# Mutating a nanobody against a Barnesiella DUF1828 protein

Target, a DUF1828 domain-containing protein from Barnesiella: MRTLKQVIIESNDDIELWSSITVWEGPRHELAIQLEFIDHDDHTRDHKITATLDRGEATLLADRLGIAPEAIPQTLFDRYGDTSNTSVPSGVEALFEEILNFILDHGARYRLIRE

Starting nanobody: QVQLQESGGGLVAAGGSLRLSCAASGNTSSINRMGWYRQAPGKERELVASISSAGYTNYADSVKGRFTISRDNAKNTVYLAMASLKPEDTAVYYCAARLSIFSYGDYVFGPGYDYWGQGTQVTVSS

The two are predicted to dock like this:
Amino acid sequence: MRTLKQVIIESNDDIELWSSITVWEGPRHELAIQLEFIDHDDHTRDHKITATLDRGEATLLADRLGIAPEAIPQTLFDRYGDTSNTSVPSGVEALFEEILNFILDHGARYRLIRE
Amino acid sequence: QVQLQESGGGLVAAGGSLRLSCAASGNTSSINRMGWYRQAPGKERELVASISSAGYTNYADSVKGRFTISRDNAKNTVYLAMASLKPEDTAVYYCAARLSIFSYGDYVFGPGYDYWGQGTQVTVSS
């Protein structure tokens, strides 16, 4: 098993505001995709949103993509990791929604948790 | 709240074309993705095509190359251009809309289109 936390993208065009998307496989073979936002001037604005696919849903997604489940993080990185609209946090948020749409359109389901 | 109104269904001969429309009204500024699902008698509802506000599209394999989804953001309307229609395309077609996760609270489980239209019948005769 590989517990690889893959950074898909992070903002780099603002010194006070930072956002990133990471993806990893958990110890029970769940797939997690997390958006993180940090405001270095006001940490009360920090938040995380995590979309989690359980093992069955991650397997379904992998089958629809024609890949092994453990290849999903790299596949998402290859597909979304180089976009011109991600230099600011709002572009990172838009990409997070597109990743979730991709998952839904392939018939898999996830659960969202906000922190 | 968001209301969805489908139009453009009907009876058409095999090989023919139809264009479905779905107009969204109400609090439409939070809509991130719209799409079309269809349900034939005795079958489960299936995705046909979807499009995000950023223009990303997805198509079911069975319609790829024959159907085109497009979006007019000024009118909050999504179109499904259907060409080379087959009897297998006969179904009730439902418009669906998904809100941006940044506009609303938590979703607990499962894929979510938050709003659905009433459906429009498409019948393709052989």

The site was largely helical. It combined acidic target residues (Glu93, Glu97, Glu98, Asp105) and polar Asn101 with hydrophobic side chains from helix (Phe96, Leu100, Leu104) and strands (Leu35, Ile49, Leu112). The nanobody met it with all three binding loops, CDR1 to CDR3, and a little framework.

All structures and effects described here were computationally predicted and judged at the interface, with nothing measured. Numbering is sequential along each chain rather than by an antibody scheme. Every mutation was in the binder, and each mutant was compared with the baseline, the best design up to that point.

## 1. p.Asn32Thr and p.Pro111Glu

Asn32 in CDR1 hydrogen-bonded to target Glu97 and Asn101, while Pro111 in CDR3 rested against target Leu104 and Arg109. Carrying both mutations, the binder was predicted to attach about as firmly as the baseline, and neither was kept.

Threonine still touched Glu97 but made neither hydrogen bond, and glutamate touched only Arg109. Either the lost contacts mattered little or the two changes offset each other.

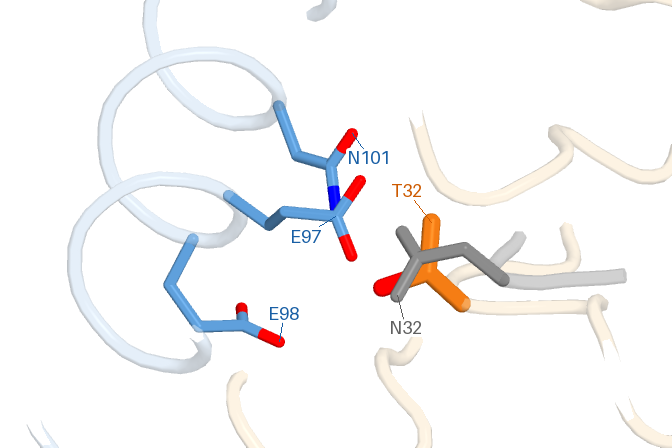
Close-up of p.Asn32Thr, with the old side chain gray, the new one orange, and target Glu97, Glu98 and Asn101 blue. Each close-up shows one of several predicted models, with close polar atoms joined by dashes; only those that persist from model to model count as bonds in the text.

## 2. p.Ile101Lys

Ile101 in CDR3 nestled against target Phe96, Glu97 and Leu112, and its backbone hydrogen-bonded to Glu97 and Arg114. For the lysine mutant, binding was expected to be weaker than the baseline's.

No reliable pose emerged, so new contacts could not be read. A charged amine probably suited this partly hydrophobic spot poorly.

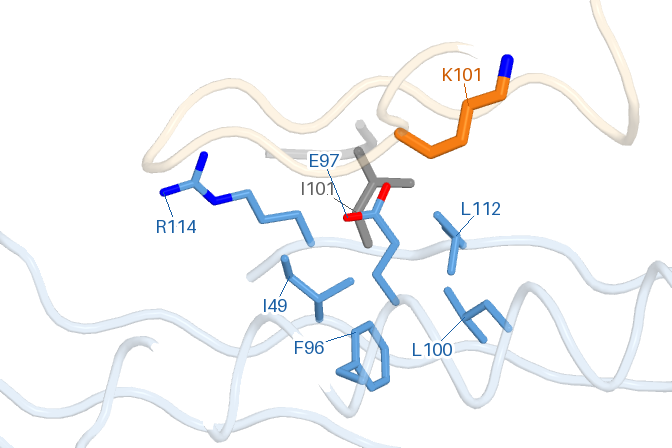
The p.Ile101Lys mutation among target Ile49, Phe96, Glu97, Leu100, Leu112 and Arg114.

## 3. p.Tyr56Val

Tyr56 in CDR2 lay against target Glu98. With valine there, the modelled binder performed like the baseline, and tyrosine stayed.

Valine also reached Glu98, suggesting that this contact did not require an aromatic ring.

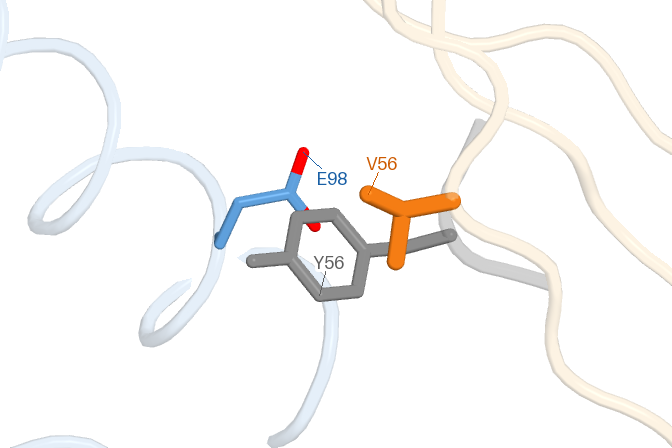
The p.Tyr56Val mutation beside target Glu98.

## 4. p.Ile101Asn

This mutation put a neutral amide where isoleucine met target Phe96, Glu97 and Leu112. The binder was predicted to attach less firmly than the baseline.

Its placement was uncertain. Since both a charged and a neutral polar replacement fell short, the loss of hydrophobic packing was a likelier explanation than charge alone.

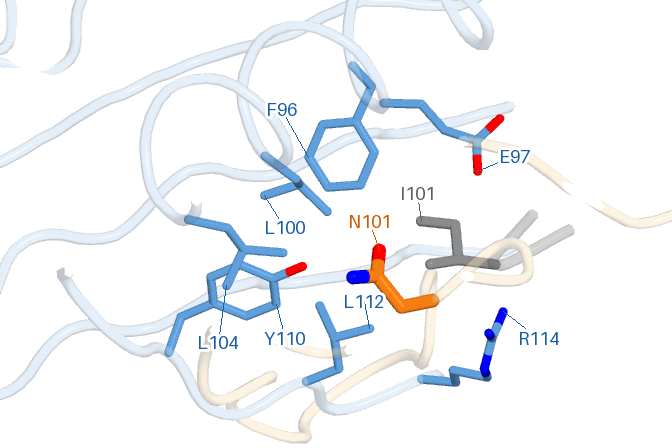
The p.Ile101Asn mutant laid onto the earlier pose, with target residues including Phe96, Glu97, Leu100 and Leu112.

## 5. p.Phe102Gly

The binder's Phe102, in CDR3, contacted target Leu35, Ile49, Glu93 and Glu97. For the glycine mutant, expected binding was weaker than the baseline's.

The complex could not be modelled with confidence. Glycine removed a ring that spanned strand and helix residues, and it may also have loosened the loop.

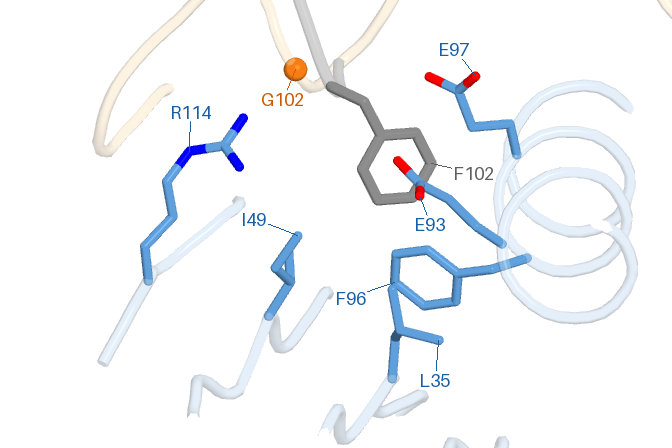
The p.Phe102Gly mutation with target Leu35, Ile49, Glu93, Phe96, Glu97 and Arg114.

## 6. p.Ser50Arg

Ser50 in CDR2 hydrogen-bonded to target Asp105. In the prediction, the arginine mutant outperformed the baseline and replaced it.

Arginine lay against Asp105 and formed a salt bridge with it, a charge pairing that plausibly drove the gain. Elsewhere, binder Asp106 gained contacts with target Ile113 and the Arg114 backbone, and binder Val108 met target Arg111. Binder Leu47 left Asp105, while binder Arg98 and Ile101 lost hydrogen bonds to target Tyr110 and Arg114, respectively.

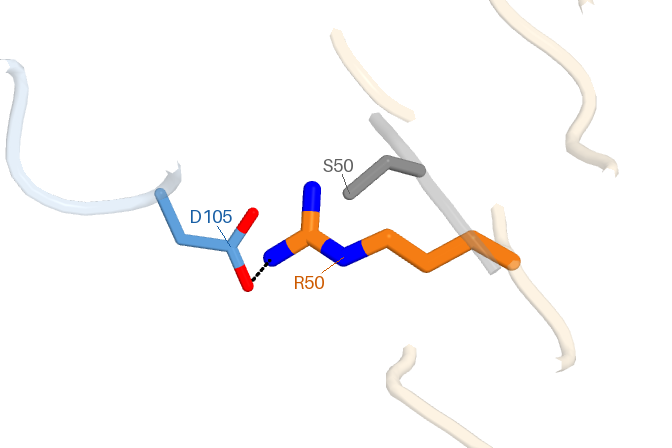
The p.Ser50Arg mutation beside target Asp105.

## 7. p.Leu99Val and p.Val108Leu

In CDR3, Leu99 grazed target Glu97 and Val108 leaned on target Arg111. Carrying both mutations, the binder was predicted to attach far less firmly than the baseline.

Val99 still grazed Glu97, but Leu108 had no stable partner. The pose shifted, and binder Asp106 lost its recently gained contacts. These chemically mild swaps may have reshaped the loop, though neither could be blamed individually.

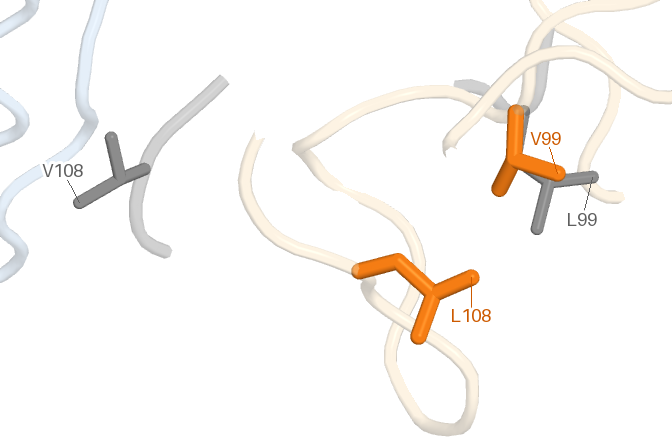
The p.Val108Leu and p.Leu99Val mutations, with the old binder laid onto the new pose.

## 8. p.Arg33Ser

Arg33 in CDR1 formed salt bridges with target Glu98 and Asp105 and touched Asn101. For the serine mutant, binding was expected to be stronger than the baseline's, and it was carried forward alongside p.Ser50Arg.

Serine only brushed Asn101, but binder Arg50 took over the Glu98 bridge and the Asn101 contact, and binder Leu47 returned to Asp105. The two arginines may have been crowding one acidic patch. The gain came despite binder Asp106 and Tyr107 losing contacts with the target strand from Leu112 to Arg114.

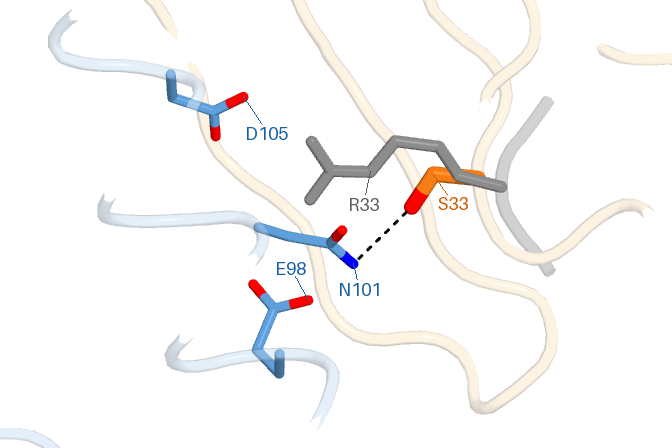
The p.Arg33Ser mutation with target Glu98, Asn101 and Asp105.

## 9. p.Phe109Trp

Phe109 in CDR3 sat against target Arg111. With tryptophan, the modelled binder performed like the baseline, which was retained.

The larger ring merely skimmed target Leu112, so the Arg111 contact appeared dispensable.

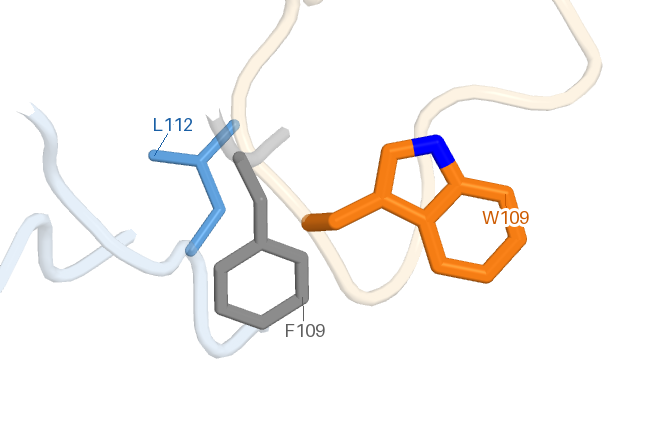
The p.Phe109Trp mutation near target Leu112, with the old binder laid onto the new pose.

## 10. p.Pro111Arg

By now, binder Pro111 made only glancing contact with target Leu104. Carrying arginine, the binder was predicted to attach about as firmly as before, and proline stayed.

Arginine lay against target Arg109, bringing two positive charges together. Added packing may have balanced the repulsion, although the earlier glutamate mutant also hinted that this position was simply tolerant.

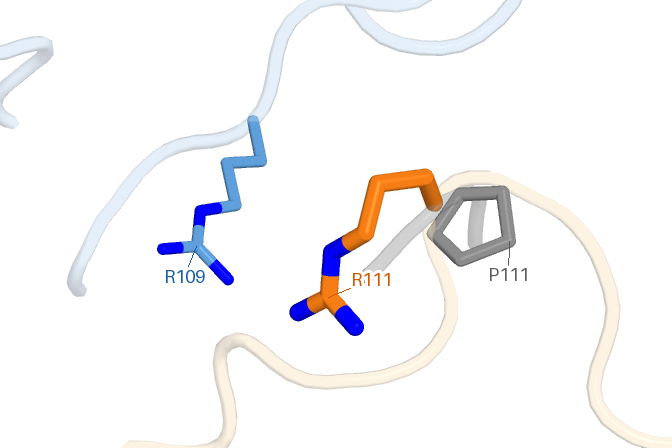
The p.Pro111Arg mutation beside target Arg109.

## 11. p.Gly110Leu

Gly110 in CDR3 lightly touched target Leu104, Ala108 and Arg109. For the leucine mutant, expected binding was on par with the baseline's, and the mutation was not kept.

Leucine settled against Arg109. Binder Phe109 traded target Arg111 for Tyr110, and binder Pro111 reached target Ala108, apparently rearranging contacts without net benefit.

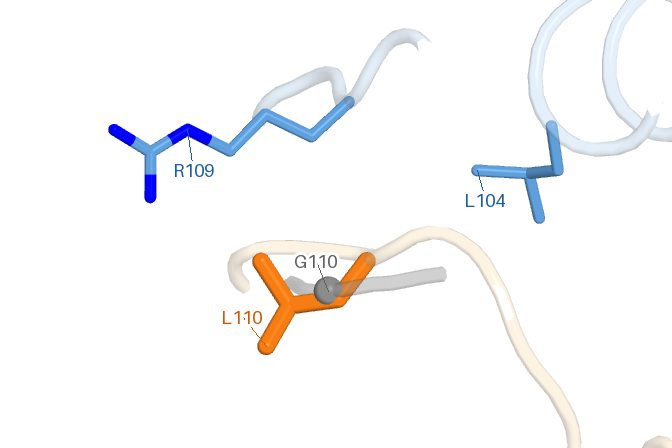
The p.Gly110Leu mutation with target Leu104 and Arg109.

## 12. p.Phe109Arg and p.Asp114Tyr

In the baseline's CDR3, Phe109 contacted target Arg111, while Asp114 had no consistent partner. The double mutant outperformed the baseline in the prediction, and both mutations were carried forward.

The new arginine made no lasting target contact, and tyrosine just reached target Leu104. However, binder Asp106 gained a salt bridge with target Arg114, and binder Pro111 met target Leu112. The benefit may have been indirect, through loop positioning or a more positive binder facing an acidic site, and could not be assigned to either mutation alone.

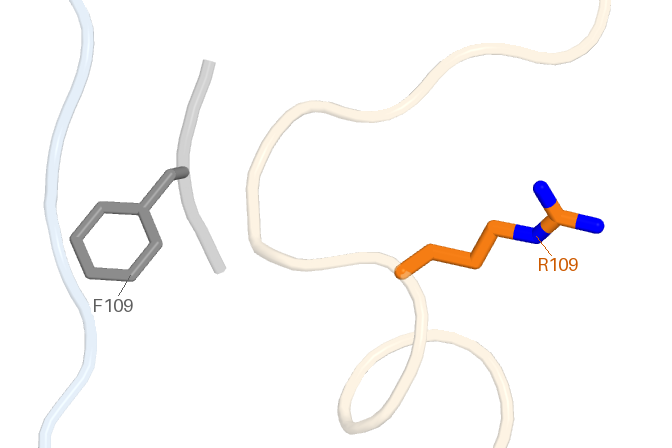
The p.Phe109Arg mutation, with the old binder laid onto the new pose.

## 13. p.Tyr56Gln and p.Phe102Arg

Binder Tyr56 rested on target Leu95 and Glu98, and binder Phe102 still met Leu35, Ile49, Glu93 and Glu97. Carrying both mutations, the binder was predicted to attach far less firmly than the baseline.

In an altered pose, glutamine touched target Thr83 and Leu95 and hydrogen-bonded to the Gly91 backbone. Arginine formed salt bridges with Glu93 and Glu97 but abandoned Leu35 and Ile49. Other hydrogen bonds appeared, while binder Leu47, Arg50 and Asn58 each lost an interaction with target Asp105. The new polar contacts probably could not replace the phenyl ring's packing, consistent with p.Phe102Gly, though glutamine may have contributed.

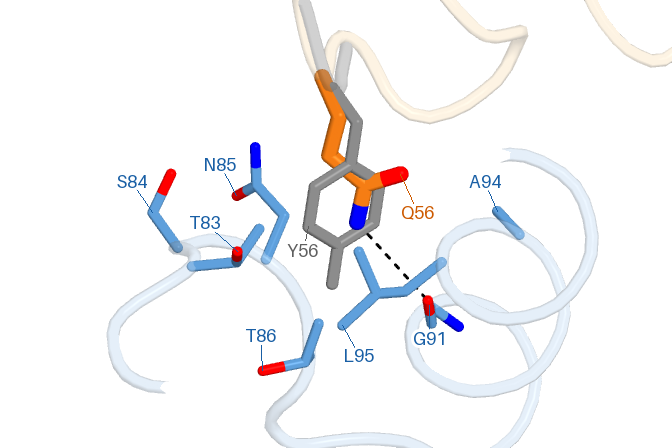
The p.Tyr56Gln mutation near target residues including Thr83, Gly91 and Leu95, with the old binder laid onto the new pose.

## 14. p.Tyr104Leu

Tyr104 in CDR3 had no persistent contact with the target. For the leucine mutant, binding was expected to be on par with the baseline's, and tyrosine stayed.

Leucine found no partner either, which probably explained the tolerance. Binder Pro111 lost its contact with target Leu112 at no evident cost.

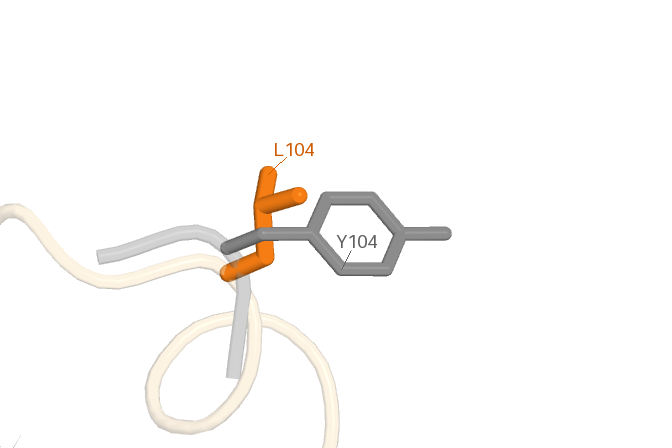
Close-up of the p.Tyr104Leu mutation.

## 15. p.Ser52Tyr

Ser52 in CDR2 lay just within reach of target Glu98 and Asn101. With tyrosine, the binder was predicted to underperform the baseline by a wide margin.

No dependable pose was found. A bulky ring may not have fitted so close to the target helix.

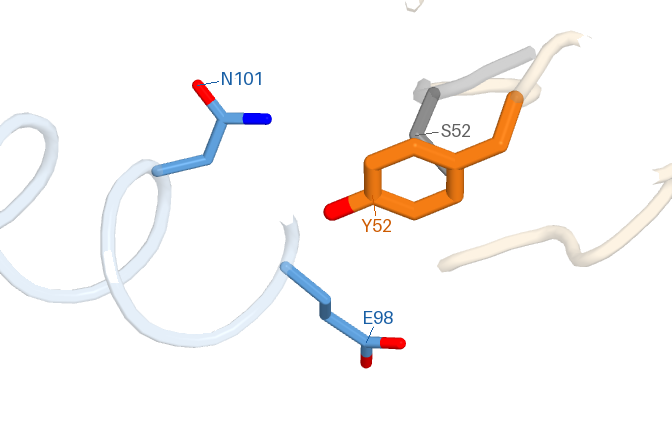
The p.Ser52Tyr mutation with target Glu98 and Asn101.

## The resulting design

Mutant 12 was the best overall, combining p.Arg33Ser, p.Ser50Arg, p.Phe109Arg and p.Asp114Tyr. Its interface was confidently modelled, and its predicted binding was far better than the starting nanobody's.

Final sequence: QVQLQESGGGLVAAGGSLRLSCAASGNTSSINSMGWYRQAPGKERELVARISSAGYTNYADSVKGRFTISRDNAKNTVYLAMASLKPEDTAVYYCAARLSIFSYGDYVRGPGYYYWGQGTQVTVSS

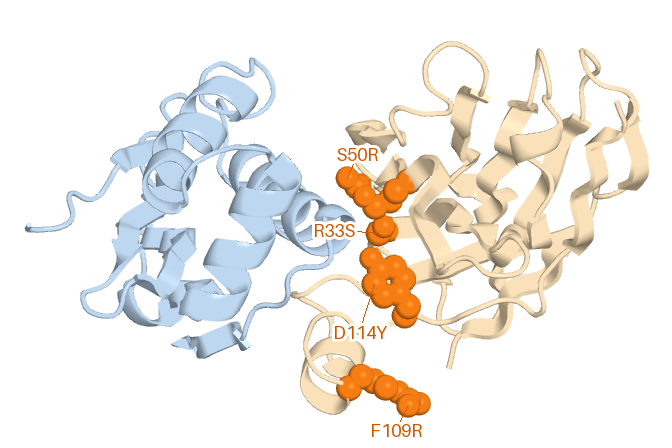
The final complex, with the target pale blue, the binder pale orange, and side chains that differ from the start as orange spheres.

## What this target wanted from a binder

The predictions favored hydrophobic side chains in CDR3: isoleucine at binder position 101 against target Phe96, Leu100 and Leu112, and phenylalanine at 102 against target Leu35 and Ile49. Around them, binder Asn32, Arg98 and Ser100 supplied hydrogen bonds to target Glu97 or Asn101, and binder Asp106 paired with target Arg114.

At target Glu98 and Asp105, they favored one arginine, at binder position 50, with small serines at 33 and 52 and support from binder Leu47 and Asn58. Binder positions 56, 104 and 109 to 111 tolerated some variation, and arginine at 109 with tyrosine at 114 helped as a pair.

They argued against polar residues at 101, losing the ring at 102, bulk at 52, and combining p.Leu99Val with p.Val108Leu.